# Fitting a helical minibinder to an SGNH hydrolase-type esterase

The binder covers a patch of helices and loops on an SGNH hydrolase-type esterase domain-containing protein. The patch combines aromatic and aliphatic side chains with histidines, aspartates and an arginine, so it offers both greasy surface and polar partners. All structures and outcomes described here are computed, not measured.

Target sequence: MLRFMPVGDSMTIGSAGEHTWRYRLWQHLCAEYGGPFTLVGPRETLHDQQTDAPTSYAYADPDFPRGHLAGWGEGWHHMAPLIGGAVRALRADVLLVSLGLIDLGFYTNAEQTADNVASFVAEARAANRRVRLVLLPVIPNIRAGADPDFAAQVTRFNELLAKAATDLDTPASPVLLATLPSAYDIHTDTYDGTHPNANGEHRIAEAFAEAMHQGWKLGGPYETRSPERGSGGTVTRDIKCR

Starting binder, 64 residues: MKKRSKEDLKREREELLKEAKELYKKILKEASSGGDSEDLEELEKEFNRVMRKYIRVLAEMAEQ

The predicted pose of the binder on its target:
Amino acid sequence: MLRFMPVGDSMTIGSAGEHTWRYRLWQHLCAEYGGPFTLVGPRETLHDQQTDAPTSYAYADPDFPRGHLAGWGEGWHHMAPLIGGAVRALRADVLLVSLGLIDLGFYTNAEQTADNVASFVAEARAANRRVRLVLLPVIPNIRAGADPDFAAQVTRFNELLAKAATDLDTPASPVLLATLPSAYDIHTDTYDGTHPNANGEHRIAEAFAEAMHQGWKLGGPYETRSPERGSGGTVTRDIKCR
Amino acid sequence: MKKRSKEDLKREREELLKEAKELYKKILKEASSGGDSEDLEELEKEFNRVMRKYIRVLAEMAEQ
Repeated sequence: MLRFMPVGDSMTIGSAGEHTWRYRLWQHLCAEYGGPFTLVGPRETLHDQQTDAPTSYAYADPDFPRGHLAGWGEGWHHMAPLIGGAVRALRADVLLVSLGLIDLGFYTNAEQTADNVASFVAEARAANRRVRLVLLPVIPNIRAGADPDFAAQVTRFNELLAKAATDLDTPASPVLLATLPSAYDIHTDTYDGTHPNANGEHRIAEAFAEAMHQGWKLGGPYETRSPERGSGGTVTRDIKCR
Repeated sequence: MKKRSKEDLKREREELLKEAKELYKKILKEASSGGDSEDLEELEKEFNRVMRKYIRVLAEMAEQ
């Protein structure tokens, strides 16, 4: 049983009514992993924008493992003291991490955020010496188009993150850097310039899936799937591995 | 509802960003000092509210 834990911010928790990229990756792994797996975490809800709290159970399709460690306002710094307990309690094998927008946008700079990455990984490894990590670079949001200093911090952090993934990677506790598909476009892949719509969910799931496939031979190549008819045909309705 | 000018939106964007940064610093300080979980939850809810408004302002500006 391979236990994946999604770790992230608003991009990862998602909001009431969404599928989330977590659901899209789960469908893919059901089709392409070929072994027993699940998603784990101490939380299972979506964000409720009407109450501004992480209290909604209203997934577009709730029929998947909904465990995660994500929420609005979460950054590398905020998650470092939480990750060790979560990894230990949930016996997480693989962390799928998407963080940094909050650190860079509201608290600190690229260099300190890179130090926070190292602290996060150390805490995760203290709980599971064999933990695997896949790290997603920060996706520039619509703010980056209007705020050159923020855009520069995102670019700099993503360079430092790539270096950190290489430096932290060990045979006992591998670290991969995911690569977002070059076609990601905040105007077509988000509903507000920041948060992924269905297209964006697939792009993010693809980034994690391709990293694991190419880096560890885990699963297969990503194919976009949809619960609606017409996209991906009837295959997507039959791919549930509960 | 009256359409807001680009200058009004830009001012609101900067005010919300400043408020978000101040709230986030309070959240980090409260979390690290073992503060009351009810106080932390209230700060987090307020941060989320400010962030939601900030994101909406960014999106509205991009449409103009």

The binder's first helix lies against target Phe106 and Tyr107. Its second helix runs from target Asp52, past Trp72, to Asp192, Ile142 and Arg143. Each round mutates the running best, which at first is the starting design.

## Round 1: L28A/K45F/Y54F

Binder Leu28, on helix 1, rests against target His77 and Tyr107. On helix 2, Lys45 touches target Asp52, and Tyr54 packs and hydrogen-bonds with target Arg143. The combination is predicted to be strongly deleterious and is dropped.

No reliable binding pose emerges. Alanine shortens a packing side chain and phenylalanine removes a hydrogen-bonding hydroxyl, but neither effect can be separated from the change at position 45.

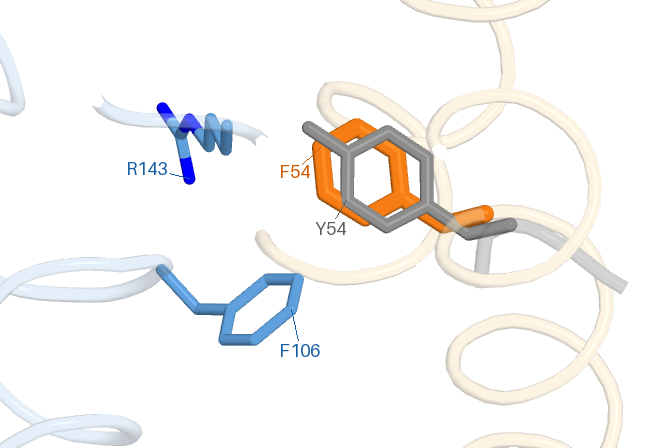
Y54F beside target Phe106 and Arg143, with the old side chain in gray, the new one in orange and target residues in blue. Dashes in these pictures mark polar contacts in a single prediction; the text counts only contacts that most of the models share.

## Round 2: E44L/L58A

On binder helix 2, Glu44 only grazes target His78, while Leu58 sits against target Ile142 and Arg143. This pair is computed to be highly unfavorable, so the starting design stays.

The binder can no longer be placed with confidence. Leu58 has the more substantial contacts, which makes its truncation the likelier cause.

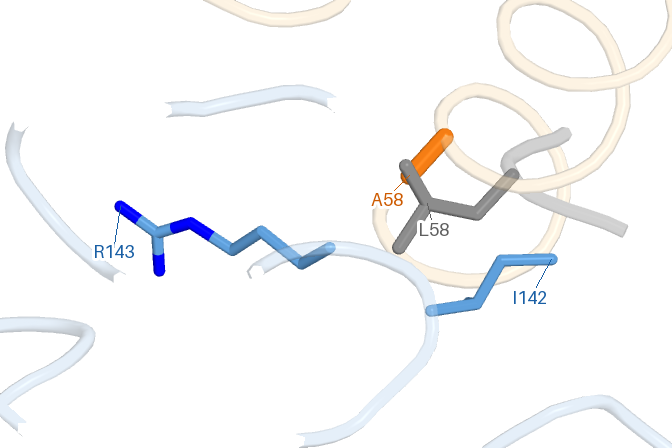
L58A with target Ile142 and Arg143.

## Round 3: K21L/Y24R/A62V

Binder Lys21 lies on target Phe106, near the like charge of target Arg143. Binder Tyr24 hydrogen-bonds to the target's Gly73 backbone and contacts its Ile102 and Tyr107, while binder Ala62 touches target Ile142. The mutations are predicted to destabilize the complex severely and are discarded.

The resulting pose is uncertain. Putting arginine's charge among hydrophobic residues may cost more than any relief of repulsion at position 21.

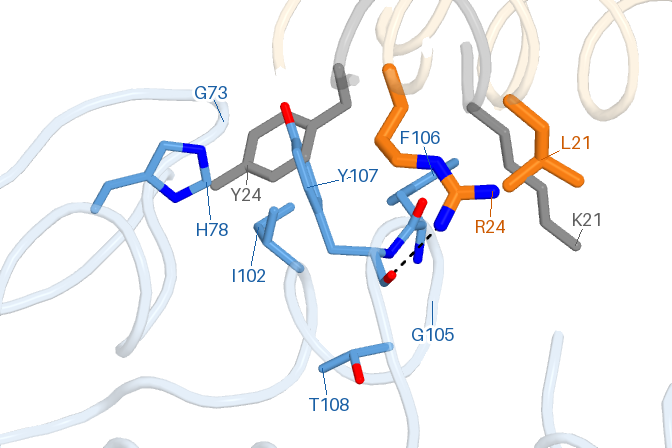
Y24R and K21L among target Gly73, Ile102, Phe106 and Tyr107.

## Round 4: N48F/A62R

Binder Asn48 nestles against target His47, Asp52 and Trp72 and hydrogen-bonds to the Asp52 backbone. Ala62, near the binder's end, meets target Ile142. The variant is computed to be very unfavorable and is not kept.

Phe48 retains the same neighbors but cannot make the hydrogen bond, and Arg62 adds a hydrogen bond to target His187. Elsewhere, binder Arg49 leaves target Asp52, binder Arg52 loses its bond to the target's Gln49 backbone, and binder Ile55 leaves target Trp72. The bulky ring may be nudging helix 2 away from these loops.

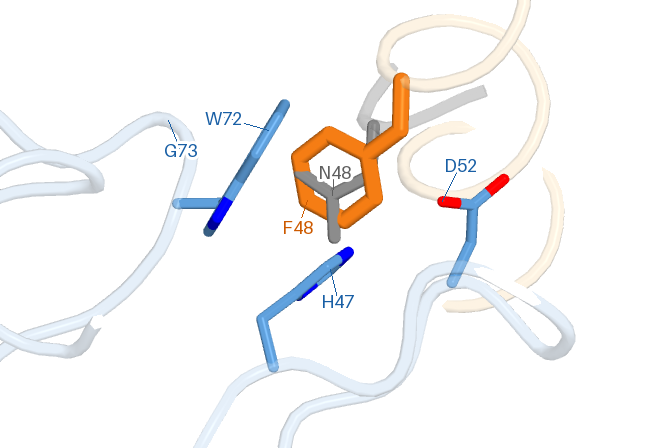
N48F beside target His47, Asp52 and Trp72.

## Round 5: K21I/Y24Q

Both sites are on binder helix 1, where Lys21 contacts target Phe106 and Tyr24 reaches target Gly73, Ile102 and Tyr107. The pair is predicted to be highly deleterious, leaving the running best unchanged.

There is no dependable pose to inspect. Glutamine can hydrogen-bond, but it may offer too little nonpolar surface to replace the tyrosine ring. The branched isoleucine at 21 could also contribute.

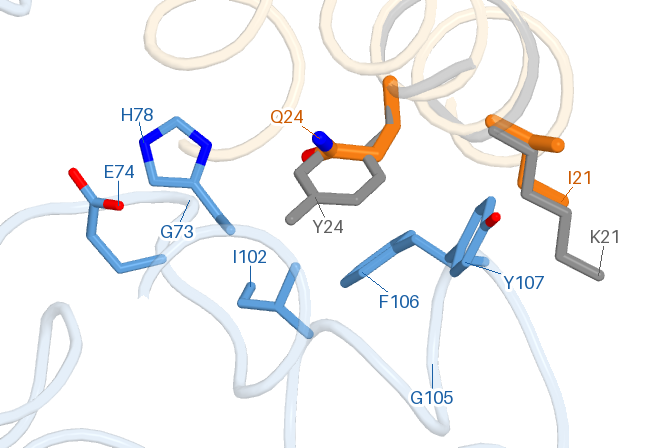
Y24Q and K21I, laid onto the earlier design's pose, near target Gly73, Phe106 and Tyr107.

## Round 6: M51K/Y54R/I55Q

Along binder helix 2, Met51 contacts target Trp72 and Phe106, Tyr54 engages target Arg143, and Ile55 touches target Trp72 and Asp192. Together the mutations are predicted to destabilize the complex greatly, and none is retained.

The model finds no convincing placement. Plausibly, lysine and glutamine are too polar to cover the aromatic surface, while the new arginine repels target Arg143.

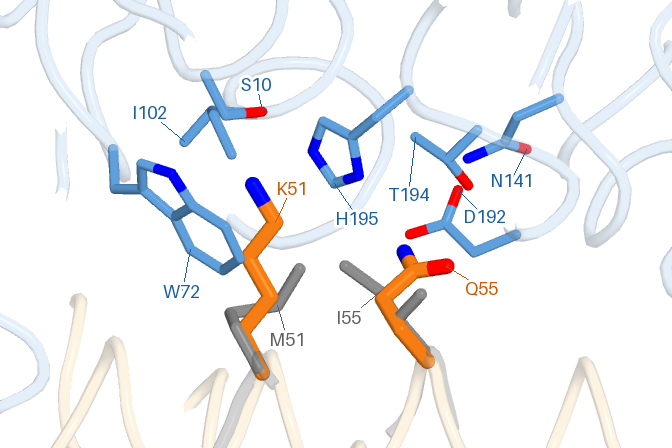
M51K and I55Q, overlaid on the earlier design's pose, with target Trp72, Ile102 and Asp192.

## Round 7: K21L/L28F/F47W

Binder Lys21 and Phe47 both contact target Phe106, and Phe47 also lies against target Gly73. Binder Leu28 meets target His77 and Tyr107. The result is computed to be strongly unfavorable, and the starting design remains.

Again the pose is unresolved. All the new residues are hydrophobic, so greasiness alone is evidently insufficient. The larger side chains at 28 and 47 may crowd the interface.

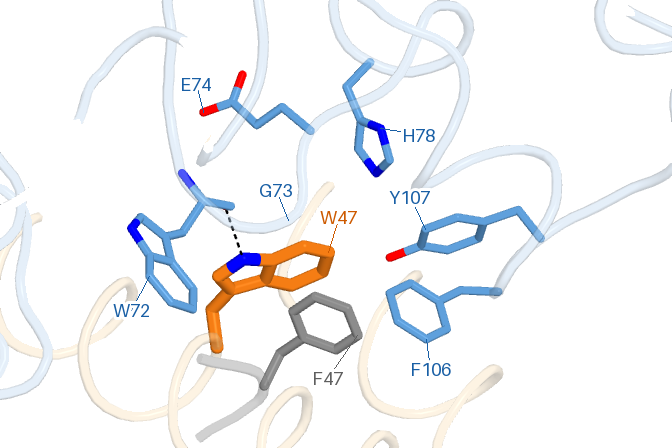
F47W near target Trp72, Gly73 and Phe106.

## Round 8: Y24F/K45N

Binder Tyr24 hydrogen-bonds to the backbone of target Gly73, and binder Lys45 leans on target Asp52. These mutations are predicted to be severely deleterious and are set aside.

No trustworthy pose results. Phenylalanine keeps the rigid ring without the hydroxyl that may anchor it, and asparagine may be too short to reach Asp52. Either could account for the loss.

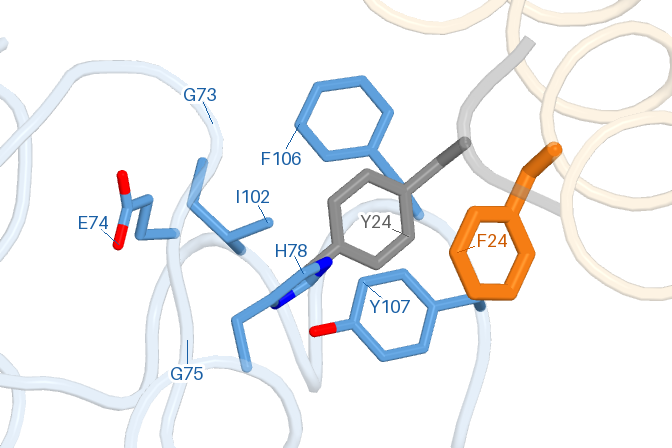
Y24F among target Gly73, His78, Phe106 and Tyr107.

## Round 9: E7A/M51Y

Binder Glu7, early in helix 1, has no consistent contact with the target. Binder Met51 lies against target Trp72 and Phe106. The pair is predicted to stabilize the complex and becomes the running best.

Tyr51 keeps methionine's partners and also reaches target Ile102, while binder Ile55 trades target Trp72 for Thr194. The ring probably fills this hydrophobic site more completely. Ala7 stays off the interface, although it could help by favoring the helix, so the credit cannot go to Tyr51 alone.

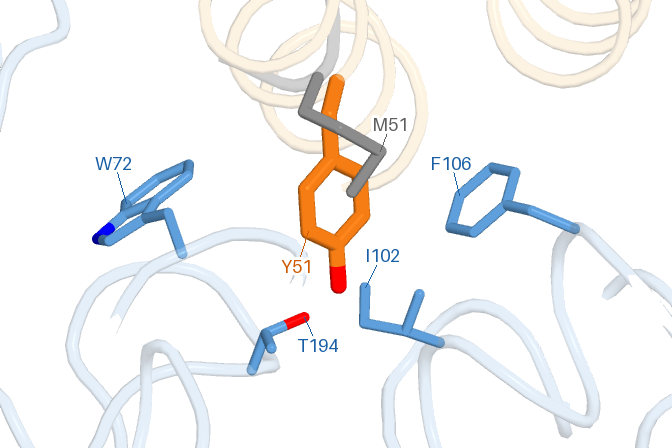
M51Y with target Trp72, Ile102, Phe106 and Thr194.

## Round 10: R52E/I55L

Binder Arg52 forms a salt bridge with target Asp52, hydrogen-bonds to the backbone of target Gln49, and lies along target Gln49 and Trp72. Binder Ile55 now touches target Asp192 and Thr194. The change is computed to be unfavorable and is not carried forward.

Glu52 still packs in place and hydrogen-bonds to Gln49, but it brings a negative charge close to target Asp52. Leu55 keeps only Thr194. Replacing attraction with repulsion is a likely cause, possibly compounded by the lost packing.

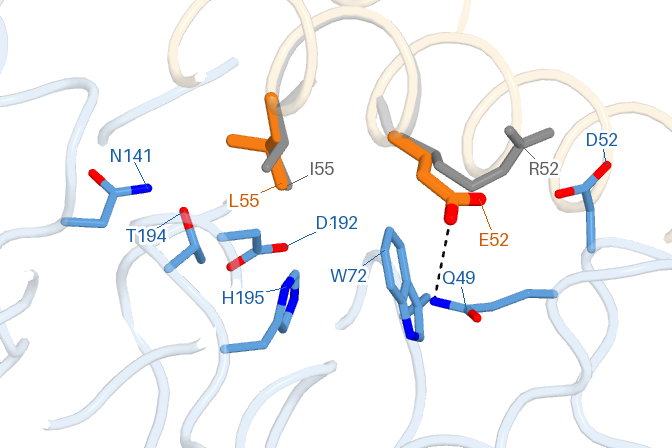
R52E and I55L with target Gln49, Asp52, Trp72, Asp192 and Thr194.

## Round 11: K10Q/K45R/A59R

In the running best, Lys10 has no regular target partner, Lys45 just brushes target Thr51 and Asp52, and Ala59 skims target Ile142 and Asp192. The set is predicted to destabilize the complex sharply and is dropped.

Gln10 remains off the interface, and Arg45 contacts target Ala53. Arg59 lies against target Asp192 and hydrogen-bonds to the backbone of target Tyr191, while binder Arg49 loses target Asp52. These contacts do not explain so large a decline.

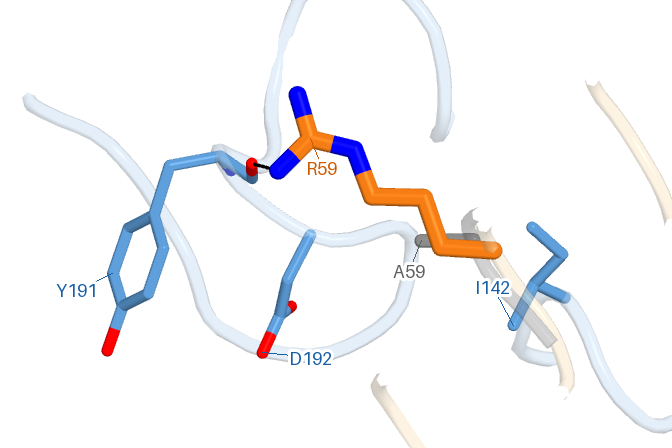
A59R beside target Ile142, Tyr191 and Asp192.

## Round 12: R49N/Y51T

Binder Arg49 touches target Asp52, and binder Tyr51 spans target Trp72, Ile102 and Phe106. Replacing both is predicted to be strongly deleterious, so the round 9 design stands.

Asn49 gains a hydrogen bond to Asp52, but Thr51 reaches only Phe106, and binder Tyr24 loses its own contact with that ring. Threonine probably leaves the hydrophobic site underfilled, and both new residues are relatively poor helix formers.

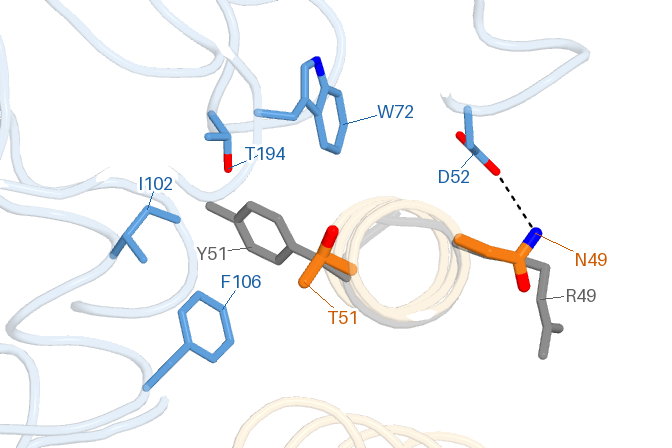
Y51T and R49N with target Asp52, Trp72, Ile102 and Phe106.

## Round 13: Y24M/L28I/K45R

Binder Tyr24 now contacts target Gly73, His78, Ile102, Phe106 and Tyr107, with hydrogen bonds to His78 and the Gly73 backbone. Binder Leu28 touches target Tyr107, and binder Lys45 lightly meets target Thr51 and Asp52. The combination is computed to be favorable and takes over as the running best.

Met24 gives up the hydrogen bonds and Ile102 but keeps the other packing. Ile28 adds target His77, Arg45 settles against target Asp52, and binder Tyr54 gains target Phe106. Flexible, nonpolar methionine may let the helices seat better, though no mutation is isolated here. The tyrosine's hydrogen bonds are dispensable in this setting.

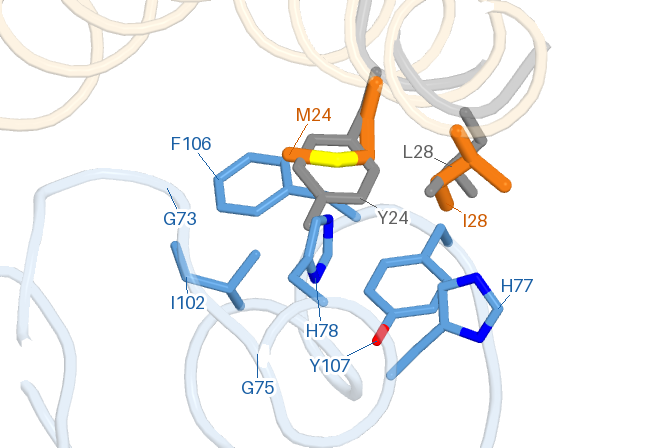
Y24M and L28I among target Gly73, His77, His78, Phe106 and Tyr107.

## Round 14: M24F/Y54F/I55H

Binder Met24 sits among target Gly73, His78, Phe106 and Tyr107. Binder Tyr54 contacts target Phe106 and hydrogen-bonds to target Arg143, while binder Ile55 lies against target Trp72 and Asp192. The variant is predicted to be highly deleterious and is discarded.

Its pose cannot be assigned reliably. Phenylalanine at 24 and at 54 also accompanies the losses in rounds 8 and 1, respectively. That casts suspicion on both, but the more polar histidine at 55 may matter too.

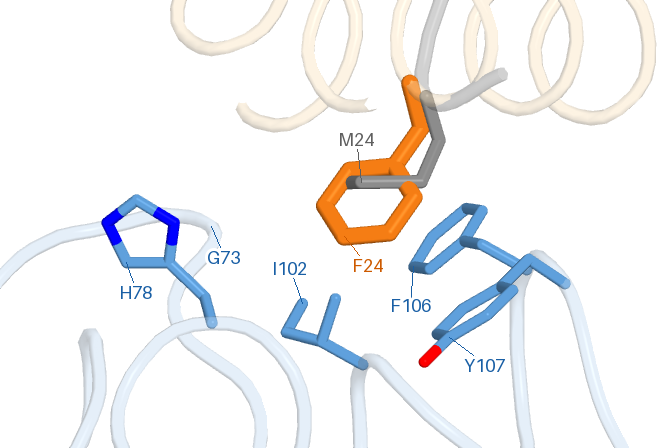
M24F near target Gly73, His78, Phe106 and Tyr107.

## Round 15: A59R/A62E

Toward the end of binder helix 2, Ala59 makes glancing contact with target Ile142 and Asp192, and Ala62 rests on Ile142. The pair is predicted to be roughly neutral, and the running best is retained.

Arg59 packs against both target residues and hydrogen-bonds to the target's Tyr191 backbone, while Glu62 keeps Ile142. However, binder Arg45 moves from target Asp52 to Ala53, binder Arg49 also leaves Asp52, and binder Tyr54 loses target Phe106. Gains at the helix end may be cancelled by these losses. Arg45 and Arg59 coexist here, so their presence alone does not explain round 11.

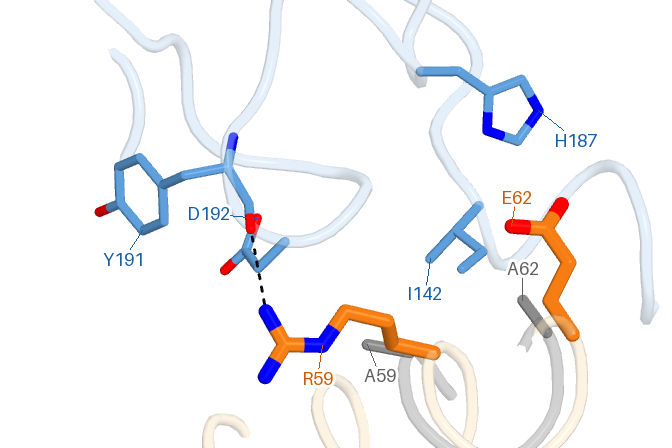
A59R and A62E with target Ile142, His187, Tyr191 and Asp192.

## Round 16: E41A/N48H/Y51E

Binder Glu41 has no lasting target contact. Binder Asn48 touches target His47 and Asp52, bonding to the latter's backbone, and binder Tyr51 covers target Trp72, Ile102 and Phe106. The mutations are predicted to destabilize the complex and are not adopted.

Ala41 stays clear of the target. His48 preserves asparagine's contacts and adds packing and a hydrogen bond with Trp72, but Glu51 loses Ile102. Binder Met24 also leaves target Gly73, and binder Arg45 and Arg49 leave target Asp52. The cost of a carboxylate against aromatic rings probably outweighs any gain at 48.

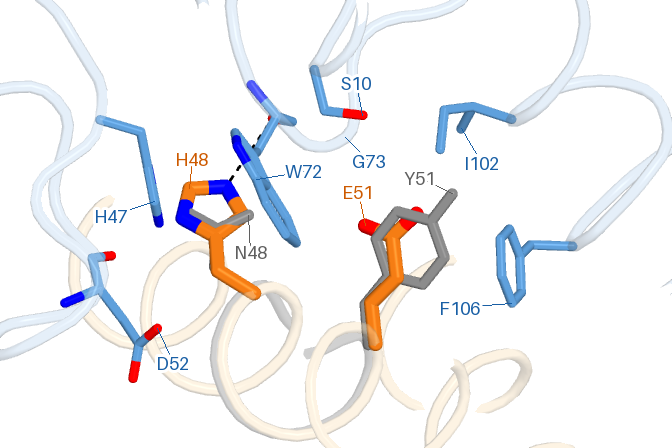
N48H and Y51E with target His47, Asp52, Trp72, Ile102 and Phe106.

## The final design and what the target wants

The best design overall is the one from round 13, which carries E7A/Y24M/L28I/K45R/M51Y relative to the start and has a confidently predicted interface.

Final sequence: MKKRSKADLKREREELLKEAKELMKKIIKEASSGGDSEDLEELEREFNRVYRKYIRVLAEMAEQ

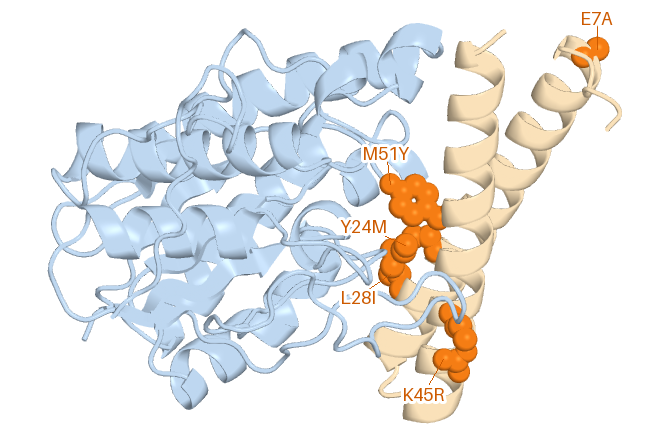
The whole final complex, with the target in pale blue, the binder in pale orange and the side chains that differ from the start as orange spheres.

The predictions favor a well-fitted hydrophobic center over target Trp72, Ile102, Phe106 and Tyr107. On the binder, this means tyrosine at 51, phenylalanine at 47, methionine or a hydrogen-bonded tyrosine at 24, and a medium aliphatic residue at 28. Binder Leu17, Ala20, Ile55 and Leu58 extend the nonpolar face.

Around that center, the favored designs keep specific polar partners. Binder Asn48 bonds to the backbone of target Asp52, binder Arg52 pairs with that aspartate's charge, and binder Tyr54 bonds to target Arg143. Extra contacts from binder positions 59 and 62 bring no predicted net gain.

Because the mutations come in groups, advice on single positions is an inference. Within that limit, the predictions argue against charged or small polar residues at binder position 51, against arginine, glutamine or phenylalanine at 24, and against a negative charge at 52. They also disfavor truncating 28 or 58, adding bulkier nonpolar rings at 28, 47 or 48, and removing the hydroxyl at 54.